Side-chain replacements in a nanobody against a Streptomyces YlxR family protein

The target is a YlxR family protein from an unclassified Streptomyces.

Target sequence: MSGRTQARARPERTCVGCRERAAKNELLRIVQKGDACVPDLRGTLPGRGAYVHPVPVCLDLAVRRRALVRALRARTQLDTQALTQMVTGDTT

Starting nanobody, numbered sequentially along the chain: QVQLVESGGGLVQVGGSLRLSCVVSGSEELIKGDGWYRQAPGKRREMVADILPNGTPYYAGSVKGRFTISRDNAKKTSYLQMNNVKPEDTGVYYCRLFGDGIYWGQGTQVTVSS

The two are predicted to dock like this:
Amino acid sequence: MSGRTQARARPERTCVGCRERAAKNELLRIVQKGDACVPDLRGTLPGRGAYVHPVPVCLDLAVRRRALVRALRARTQLDTQALTQMVTGDTT
Amino acid sequence: QVQLVESGGGLVQVGGSLRLSCVVSGSEELIKGDGWYRQAPGKRREMVADILPNGTPYYAGSVKGRFTISRDNAKKTSYLQMNNVKPEDTGVYYCRLFGDGIYWGQGTQVTVSS
Repeated sequence: MSGRTQARARPERTCVGCRERAAKNELLRIVQKGDACVPDLRGTLPGRGAYVHPVPVCLDLAVRRRALVRALRARTQLDTQALTQMVTGDTT
Repeated sequence: QVQLVESGGGLVQVGGSLRLSCVVSGSEELIKGDGWYRQAPGKRREMVADILPNGTPYYAGSVKGRFTISRDNAKKTSYLQMNNVKPEDTGVYYCRLFGDGIYWGQGTQVTVSS
């Protein structure tokens, strides 16, 4: 099949941190659960998703610029502590 | 079950080089990235380098130009080449695999002596 893709096209999403496009399966999907952002590692959770490269630089940009709130269309502030801990491995 | 095994740590002189390896065992079909993180005594774990599936690397500013991350997909192995090491590079180095879960190795000690 050509690079234009035919069946089972590789969907792309924009990383909300660095604003670069990437294959959807190369990005971490994030969904809102209550007042928190939670990672959706398997892509199975319901709801609107935001996508970010699973690296601290992109997560930090997404949080500081409120890109997660915007992408998730959240009406309130969102707790991002769990995402930050997961991406950085901070186990305190 | 996915397991990560680091190797290559040890004692290295200031200005020297060391190569860390992280072998992934078990089945992991979806890989979103590999990384190396480190923790010095009394400090939080920090990112050293990450590499995306497309080969794009990211580095902490303190190691940029001195360290290189790479991956050999056939061997399921991630590498961190550490060149021109400095005393502040001392710490426990952990490999991380981002896939359908987040997996951490047990860590390998790197000690830079002057």

All structures and changes in binding described here are computed predictions, not measurements.

The first variant combines R96Y, F98Y and D100E in the binder's CDR3. Arg96 hydrogen-bonds to the backbone of target Pro54 and Val87, Phe98 rests against target Leu28, Leu41, Pro54, Met86 and Val87, and Asp100 grazes target Leu41 and Arg42. Predicted affinity is much lower than for the starting design, which remains the running best. No reliable complex emerges, possibly because two well-connected residues change together.

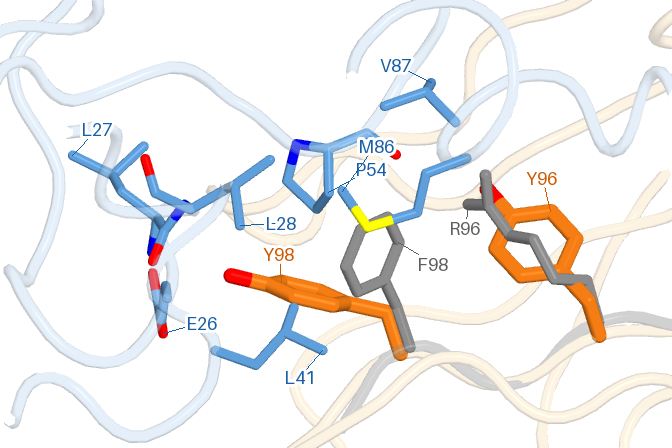
F98Y and R96Y are overlaid on the earlier pose near target Leu28, Pro54 and Val87, with old side chains gray, new ones orange and target residues blue. Only one of the repeated predictions is pictured each time, with dashes for its possible hydrogen bonds; the text follows the consensus of the predictions, so the two can differ.

F98K alone puts a lysine where the phenyl ring meets that hydrophobic target patch. The result is much lower predicted affinity, with no dependable pose. A charged, flexible chain is probably a poor substitute for a flat ring among leucine, proline and methionine side chains.

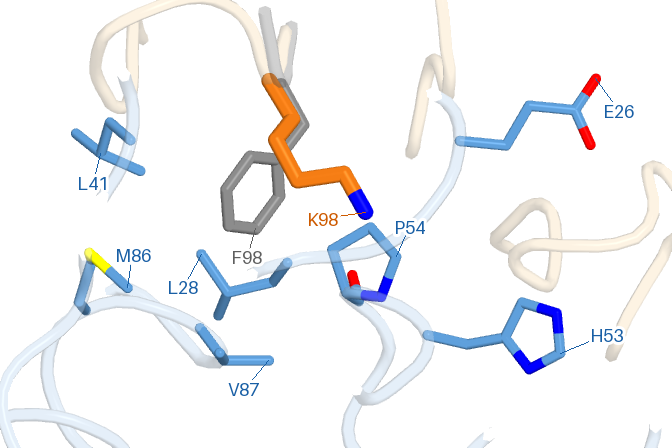
F98K is overlaid on the earlier pose near target Leu28, Leu41, Pro54 and Met86.

The next variant carries K32N, Y58M and D100W. In CDR1, Lys32 contacts target Glu26 and hydrogen-bonds to the Leu27 backbone. Tyr58 in CDR2 skims target Val55 and Cys58, and Asp100 is peripheral. Predicted affinity is far lower, and the binder cannot be placed reliably. Losing the lysine's reach and charge may contribute.

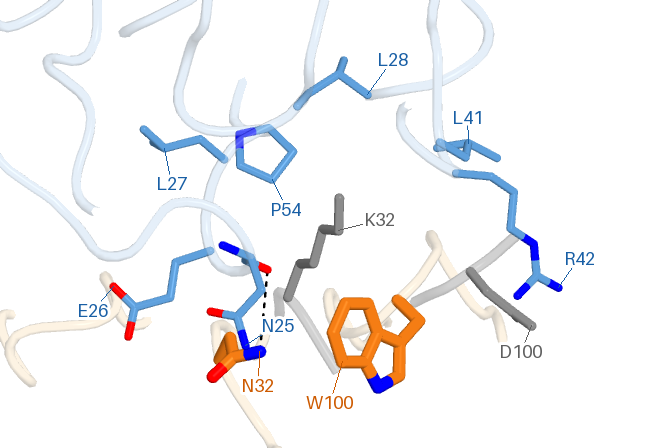
K32N and D100W are shown near target Glu26, Leu27, Leu41 and Arg42.

L30M replaces a CDR1 leucine that lies against target Asn25. Predicted affinity is higher, and this variant becomes the running best. Met30 keeps the contact, while binder Lys32 trades its hydrogen bond to target Leu27 for packing against Leu27, Leu28 and Pro54. The unbranched methionine may let the loop settle more closely.

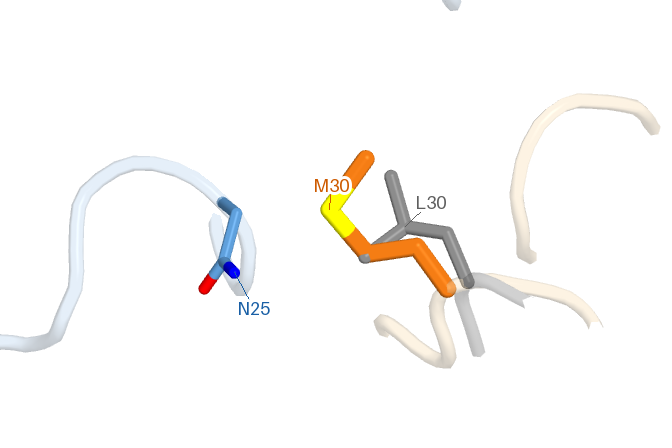
L30M is shown beside target Asn25.

L52P, Y58N and I102M are then made together. In the running best, Leu52 touches target His53, Tyr58 covers target Val55 and Val57, and Ile102 meets target Met86. The variant has much lower predicted affinity and no trustworthy pose. Proline could distort CDR2, and asparagine offers the valines little nonpolar surface.

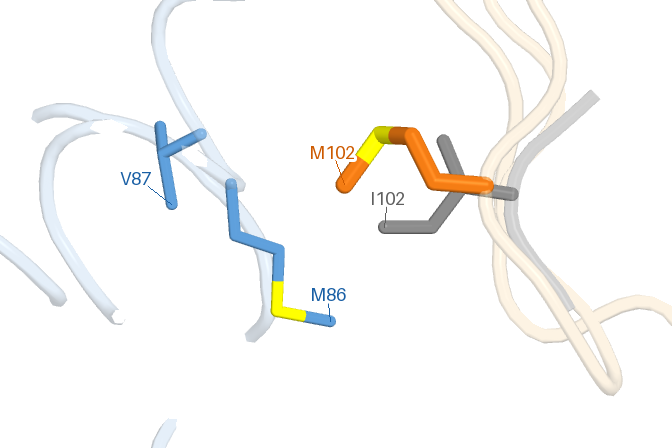
I102M is shown near target Met86 and Val87.

K32I, D50N and I102V alter all three loops. Lys32 now hydrogen-bonds to the backbone of target Asn25 and lies along Glu26, Leu27, Leu28 and Pro54. Asp50 in CDR2 touches target Val55, and Ile102 touches target Met86. Predicted affinity is again far lower. Asn50 and Val102 keep their partners, but Ile32 only brushes target Leu28 and Leu41, and binder Met30 and Phe98 also lose contacts. The short, branched isoleucine seems unable to span the lysine's site.

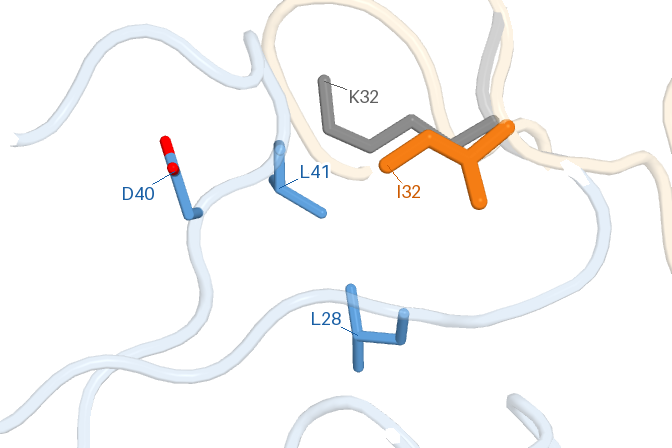
K32I is shown near target Leu28, Asp40 and Leu41, with the old binder overlaid on the new pose.

T56R changes a CDR2 threonine that has no stable contact with the target. Predicted affinity is lower. Arg56 forms a salt bridge with target Glu20, but binder Met30 leaves target Asn25, and Lys32 leaves target Leu28 and Pro54 while regaining its bond to Leu27. The new ion pair apparently does not pay for the lost CDR1 packing.

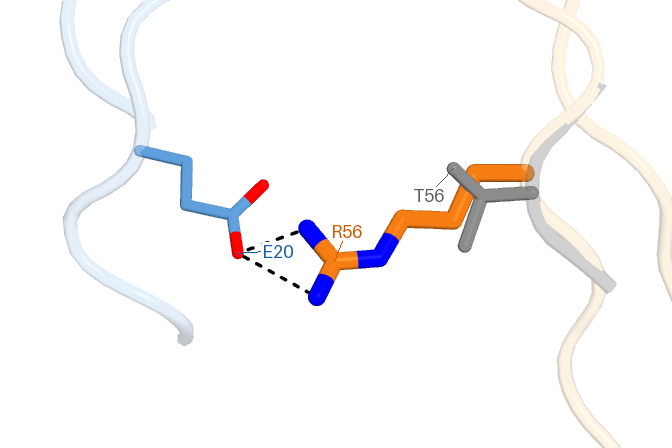
T56R is shown beside target Glu20.

Another variant combines K32Y, D50M and G99L. These replace the lysine lying along target Asn25 to Leu28, the aspartate at target Val55, and a CDR3 glycine at the edge of target Leu41. Predicted affinity is much lower, and the binding mode is unresolved. The added bulk may crowd the interface.

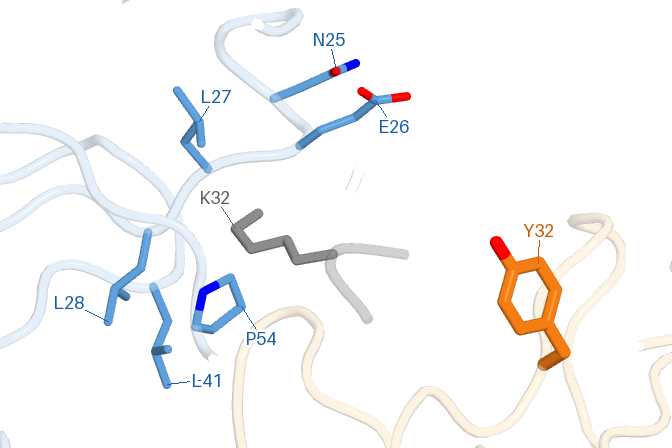
K32Y is overlaid on the earlier pose near target Asn25, Glu26, Leu27 and Leu28.

M30T, P53H and I102Y replace residues that contact target Asn25, Glu26 and Met86, respectively, with Pro53 lying in CDR2. Together they give far lower predicted affinity. Tyr102 hydrogen-bonds to the backbone of target Pro54 and packs against Met86 and Val87. However, Thr30 and His53 make no lasting contact, and binder Lys32 loses much of its packing. These losses may outweigh anything the tyrosine adds.

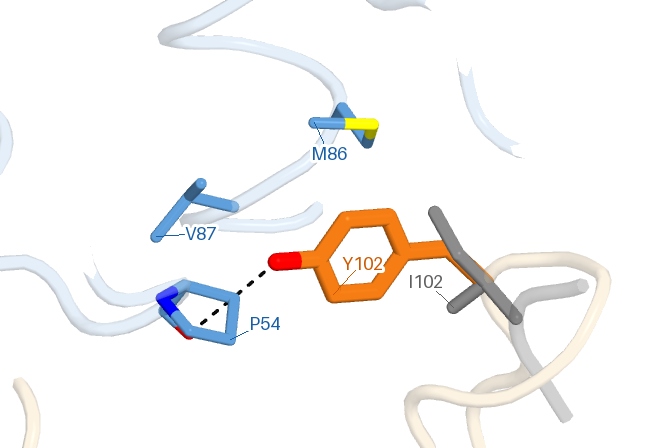
I102Y is shown with target Pro54, Met86 and Val87.

K32R, R96S and D100L change the CDR1 lysine at target Glu26, the arginine bonded to target Pro54 and Val87, and the aspartate near target Leu41. Predicted affinity is much lower, with no credible complex. Position 32 keeps its charge, but serine is probably too short to reproduce the arginine's hydrogen bonds.

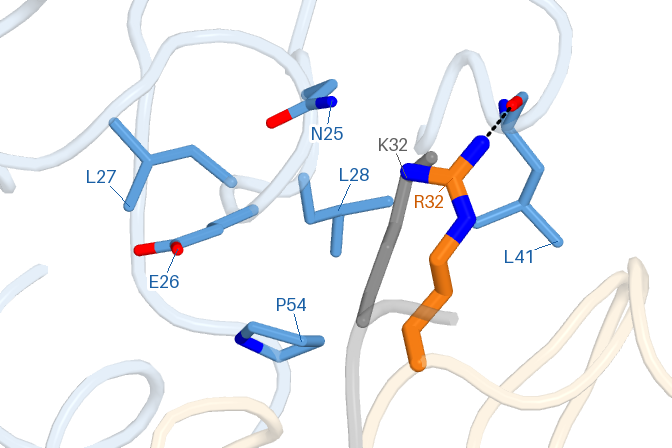
K32R is shown near target Asn25, Glu26, Leu28 and Pro54.

D100G alone removes the side chain that grazes target Leu41 and Arg42. Here predicted affinity is lower. Gly100 stays marginally in touch with target Leu41, while binder Lys32 loses its packing on target Leu27, Leu28 and Pro54. The effect may therefore be indirect, through a shift in the loops.

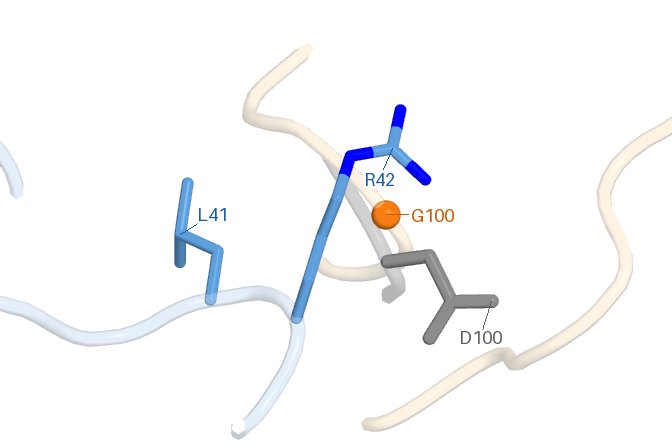
D100G is shown near target Leu41 and Arg42.

I31L, F98Y and D100F follow. Ile31 in CDR1 lightly touches target Asn25 and Glu26, Phe98 sits against target Leu28, Leu41, Pro54 and Met86, and Asp100 lies at the rim. The variant's predicted affinity is lower. Tyr98 retains only Pro54, Leu31 and Phe100 make little or no contact, and CDR1 packing thins, although binder Leu52 gains target Val55. A hydroxyl may be hard to accommodate in the nonpolar site at position 98.

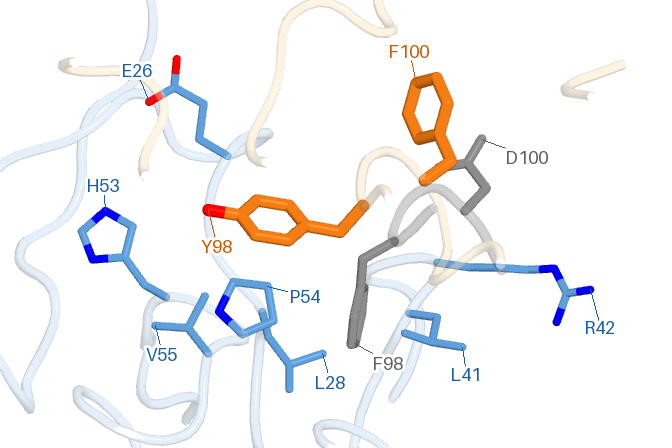
F98Y and D100F are shown near target Leu28, Leu41, Arg42 and Pro54.

P53R, G101K and I102R add positive charges in place of the proline at target Glu26, a glycine just reaching target Leu41, and the isoleucine at target Met86. Predicted affinity is far lower. Arg102 hydrogen-bonds to the backbone of target Gln85 and Met86, but Arg53 and Lys101 make only glancing contacts. Binder Lys32 shifts from target Leu27, Leu28 and Pro54 to Leu41, which suggests that the long side chains disturb the fit.

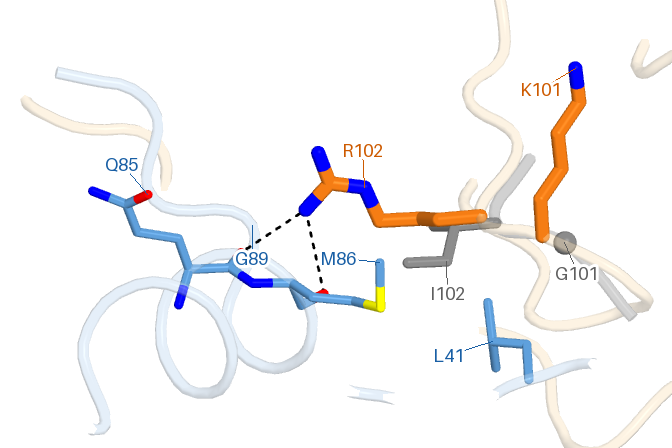
I102R and G101K are shown near target Leu41, Gln85 and Met86.

The next variant combines E29N, I31L and D100G. Glu29 in CDR1 has no steady partner, Ile31 skims target Asn25 and Glu26, and Asp100 skims target Leu41 and Arg42. Predicted affinity is higher, making this the running best. None of the new residues holds a contact. Binder Phe98 gains target Glu26 and Leu27, and Leu52 gains target Val55, while Met30 and Lys32 lose contacts. Since D100G alone was unfavorable, its effect seems to depend on context, and the contacts do not single out a cause.

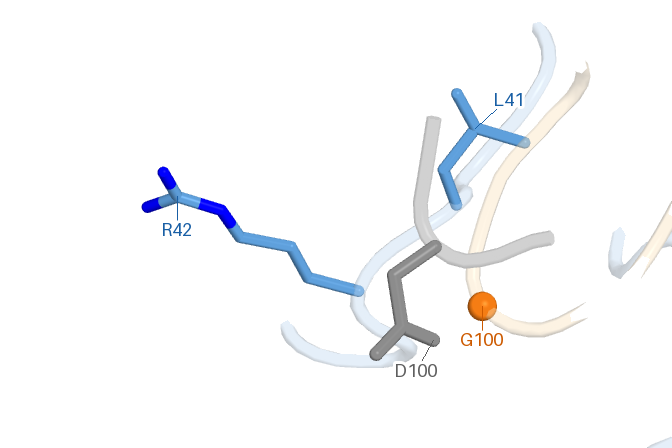
D100G is shown with target Leu41 and Arg42.

G33V, P53S and I102Y are made on this new background. Gly33 in CDR1 has no regular contact, Pro53 rests on target Glu26, and Ile102 rests on target Met86. The combination has higher predicted affinity and becomes the running best. Val33 packs against target Pro54, Ser53 hydrogen-bonds to target Glu26, and binder Tyr58 gains target Cys58. Tyr102 bonds to the backbone of target Pro54 and covers Pro54, Met86 and Val87. Each replacement plausibly helps, but I102Y also appeared in an unfavorable variant, so it cannot take the credit alone.

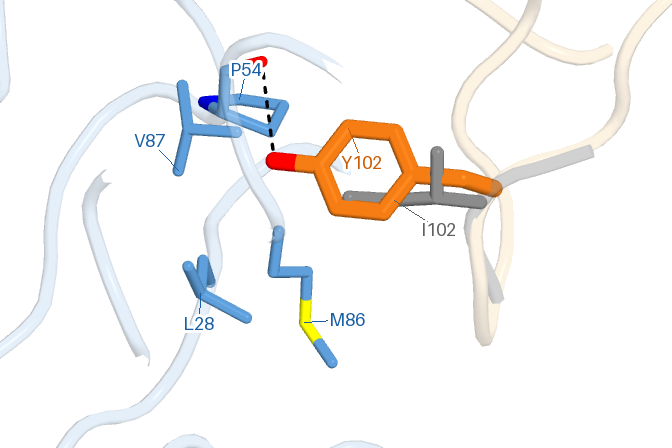
I102Y is shown with target Leu28, Pro54, Met86 and Val87.

D50F, L52I and Y102N replace the aspartate at target Val55, the leucine at target His53 and Val55, and the tyrosine bonded to target Pro54. Predicted affinity is much lower. Phe50 adds target Val57, and binder Tyr37 and Phe98 gain contacts, but Ile52 loses Val55 and Asn102 keeps only target Met86. Binder Val33, Ser53 and Tyr58 also lose packing. Reduced coverage of target Pro54 and Val55 is a likely cause.

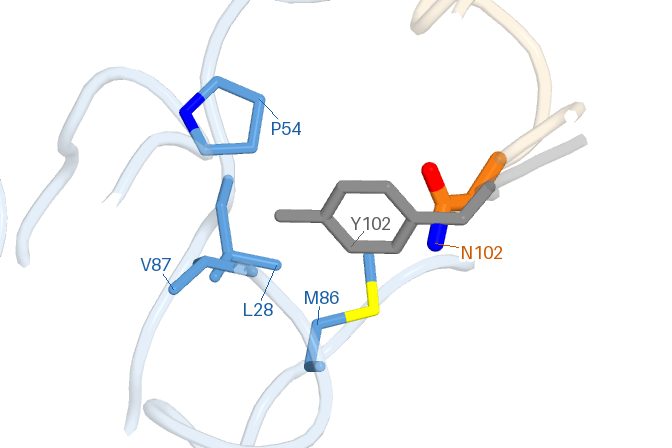
Y102N is shown near target Pro54, Met86 and Val87.

D50G, Y58I and G101L change the aspartate at target Val55, the tyrosine across target Val55, Val57 and Cys58, and the glycine near target Leu41. They yield far lower predicted affinity. Gly50 loses contact, Ile58 misses Cys58, Leu101 remains marginal, and binder Tyr102 loses its hydrogen bond. The smaller CDR2 side chains may leave this surface poorly supported.

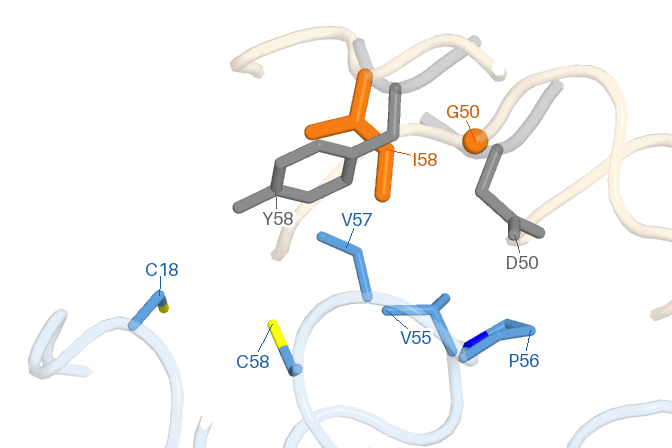
Y58I and D50G are shown near target Val55, Val57 and Cys58.

K32R, R96W and F98L replace the lysine at target Glu26, the arginine bonded to target Pro54 and Val87, and the ring now against target Glu26, Leu27, Leu28 and Pro54. Predicted affinity is much lower, and no pose is well defined. Tryptophan probably cannot supply the arginine's hydrogen bonds, and leucine offers less surface than phenylalanine.

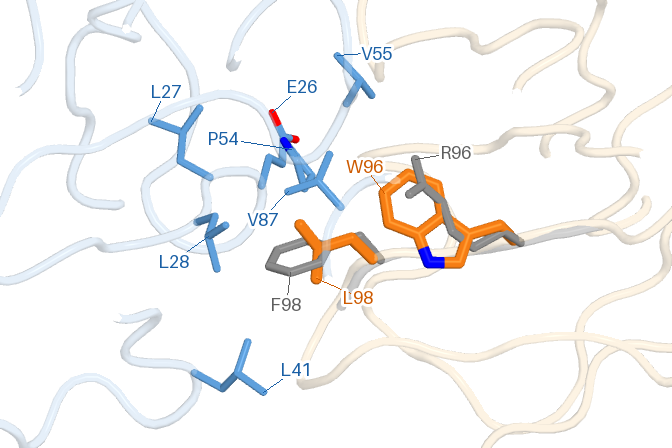
F98L and R96W are overlaid on the earlier pose near target Leu28, Pro54 and Val87.

K32S, L52N and Y102F alter the residues at target Glu26, at His53 and Val55, and at Pro54, Met86 and Val87, respectively. The predicted affinity is far lower. Ser32 still touches Glu26, but Asn52 hardly reaches His53, and binder Tyr58 loses target Cys58. Phe102 keeps the ring's packing but lacks the hydroxyl to bond to Pro54. These losses may add up.

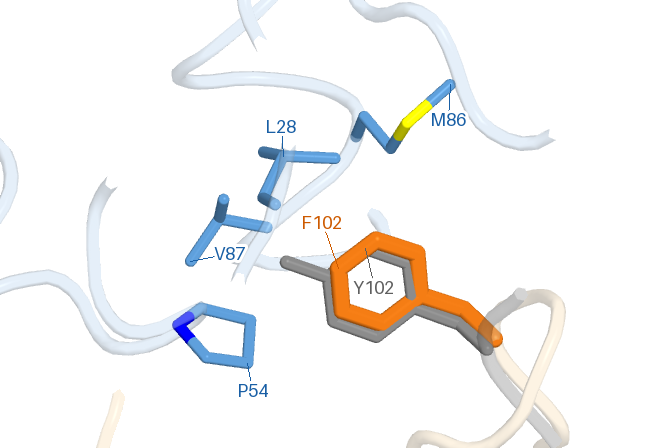
Y102F is shown with target Pro54, Met86 and Val87.

The best design overall carries E29N, L30M, I31L, G33V, P53S, D100G and I102Y. Its predicted affinity is much higher than that of the starting nanobody, and its interface is modelled with confidence.

Final sequence: QVQLVESGGGLVQVGGSLRLSCVVSGSENMLKVDGWYRQAPGKRREMVADILSNGTPYYAGSVKGRFTISRDNAKKTSYLQMNNVKPEDTGVYYCRLFGGGYYWGQGTQVTVSS

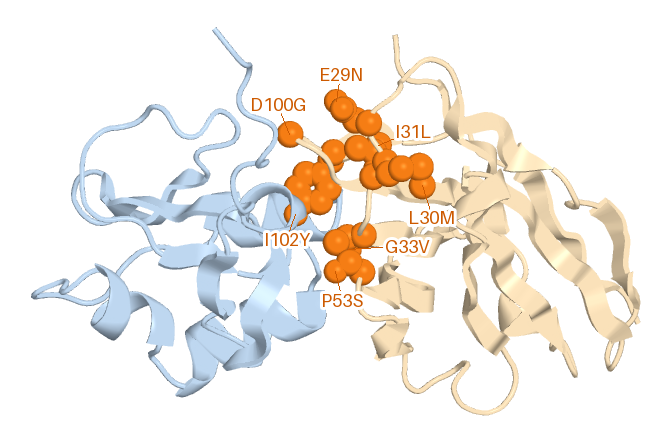
The final complex is shown with the target pale blue, the binder pale orange and the changed side chains as orange spheres.

The predictions favor a binder that surrounds target Pro54 with nonpolar surface and hydrogen-bonds to the nearby backbone. In the binder, this means a phenyl ring at 98, arginine at 96, tyrosine at 102 and a small hydrophobic side chain at 33. Lys32 and the small hydroxyl-bearing Ser53 suit target Glu26, while Asp50, Leu52 and Tyr58 cover the stretch from target His53 to Cys58. The untested framework residues Tyr37, Met47 and Trp104 pack around target Pro56, Thr88 and Gly89, and framework Arg44 forms a salt bridge with target Asp90.

The predictions disfavor lysine at binder position 98 and an arginine at 56 that gains a salt bridge at the expense of packing. Every variant that changes binder position 32, 50, 52, 58 or 96 also has much lower predicted affinity, although these replacements occur only in combinations, so the individual requirements remain inferences.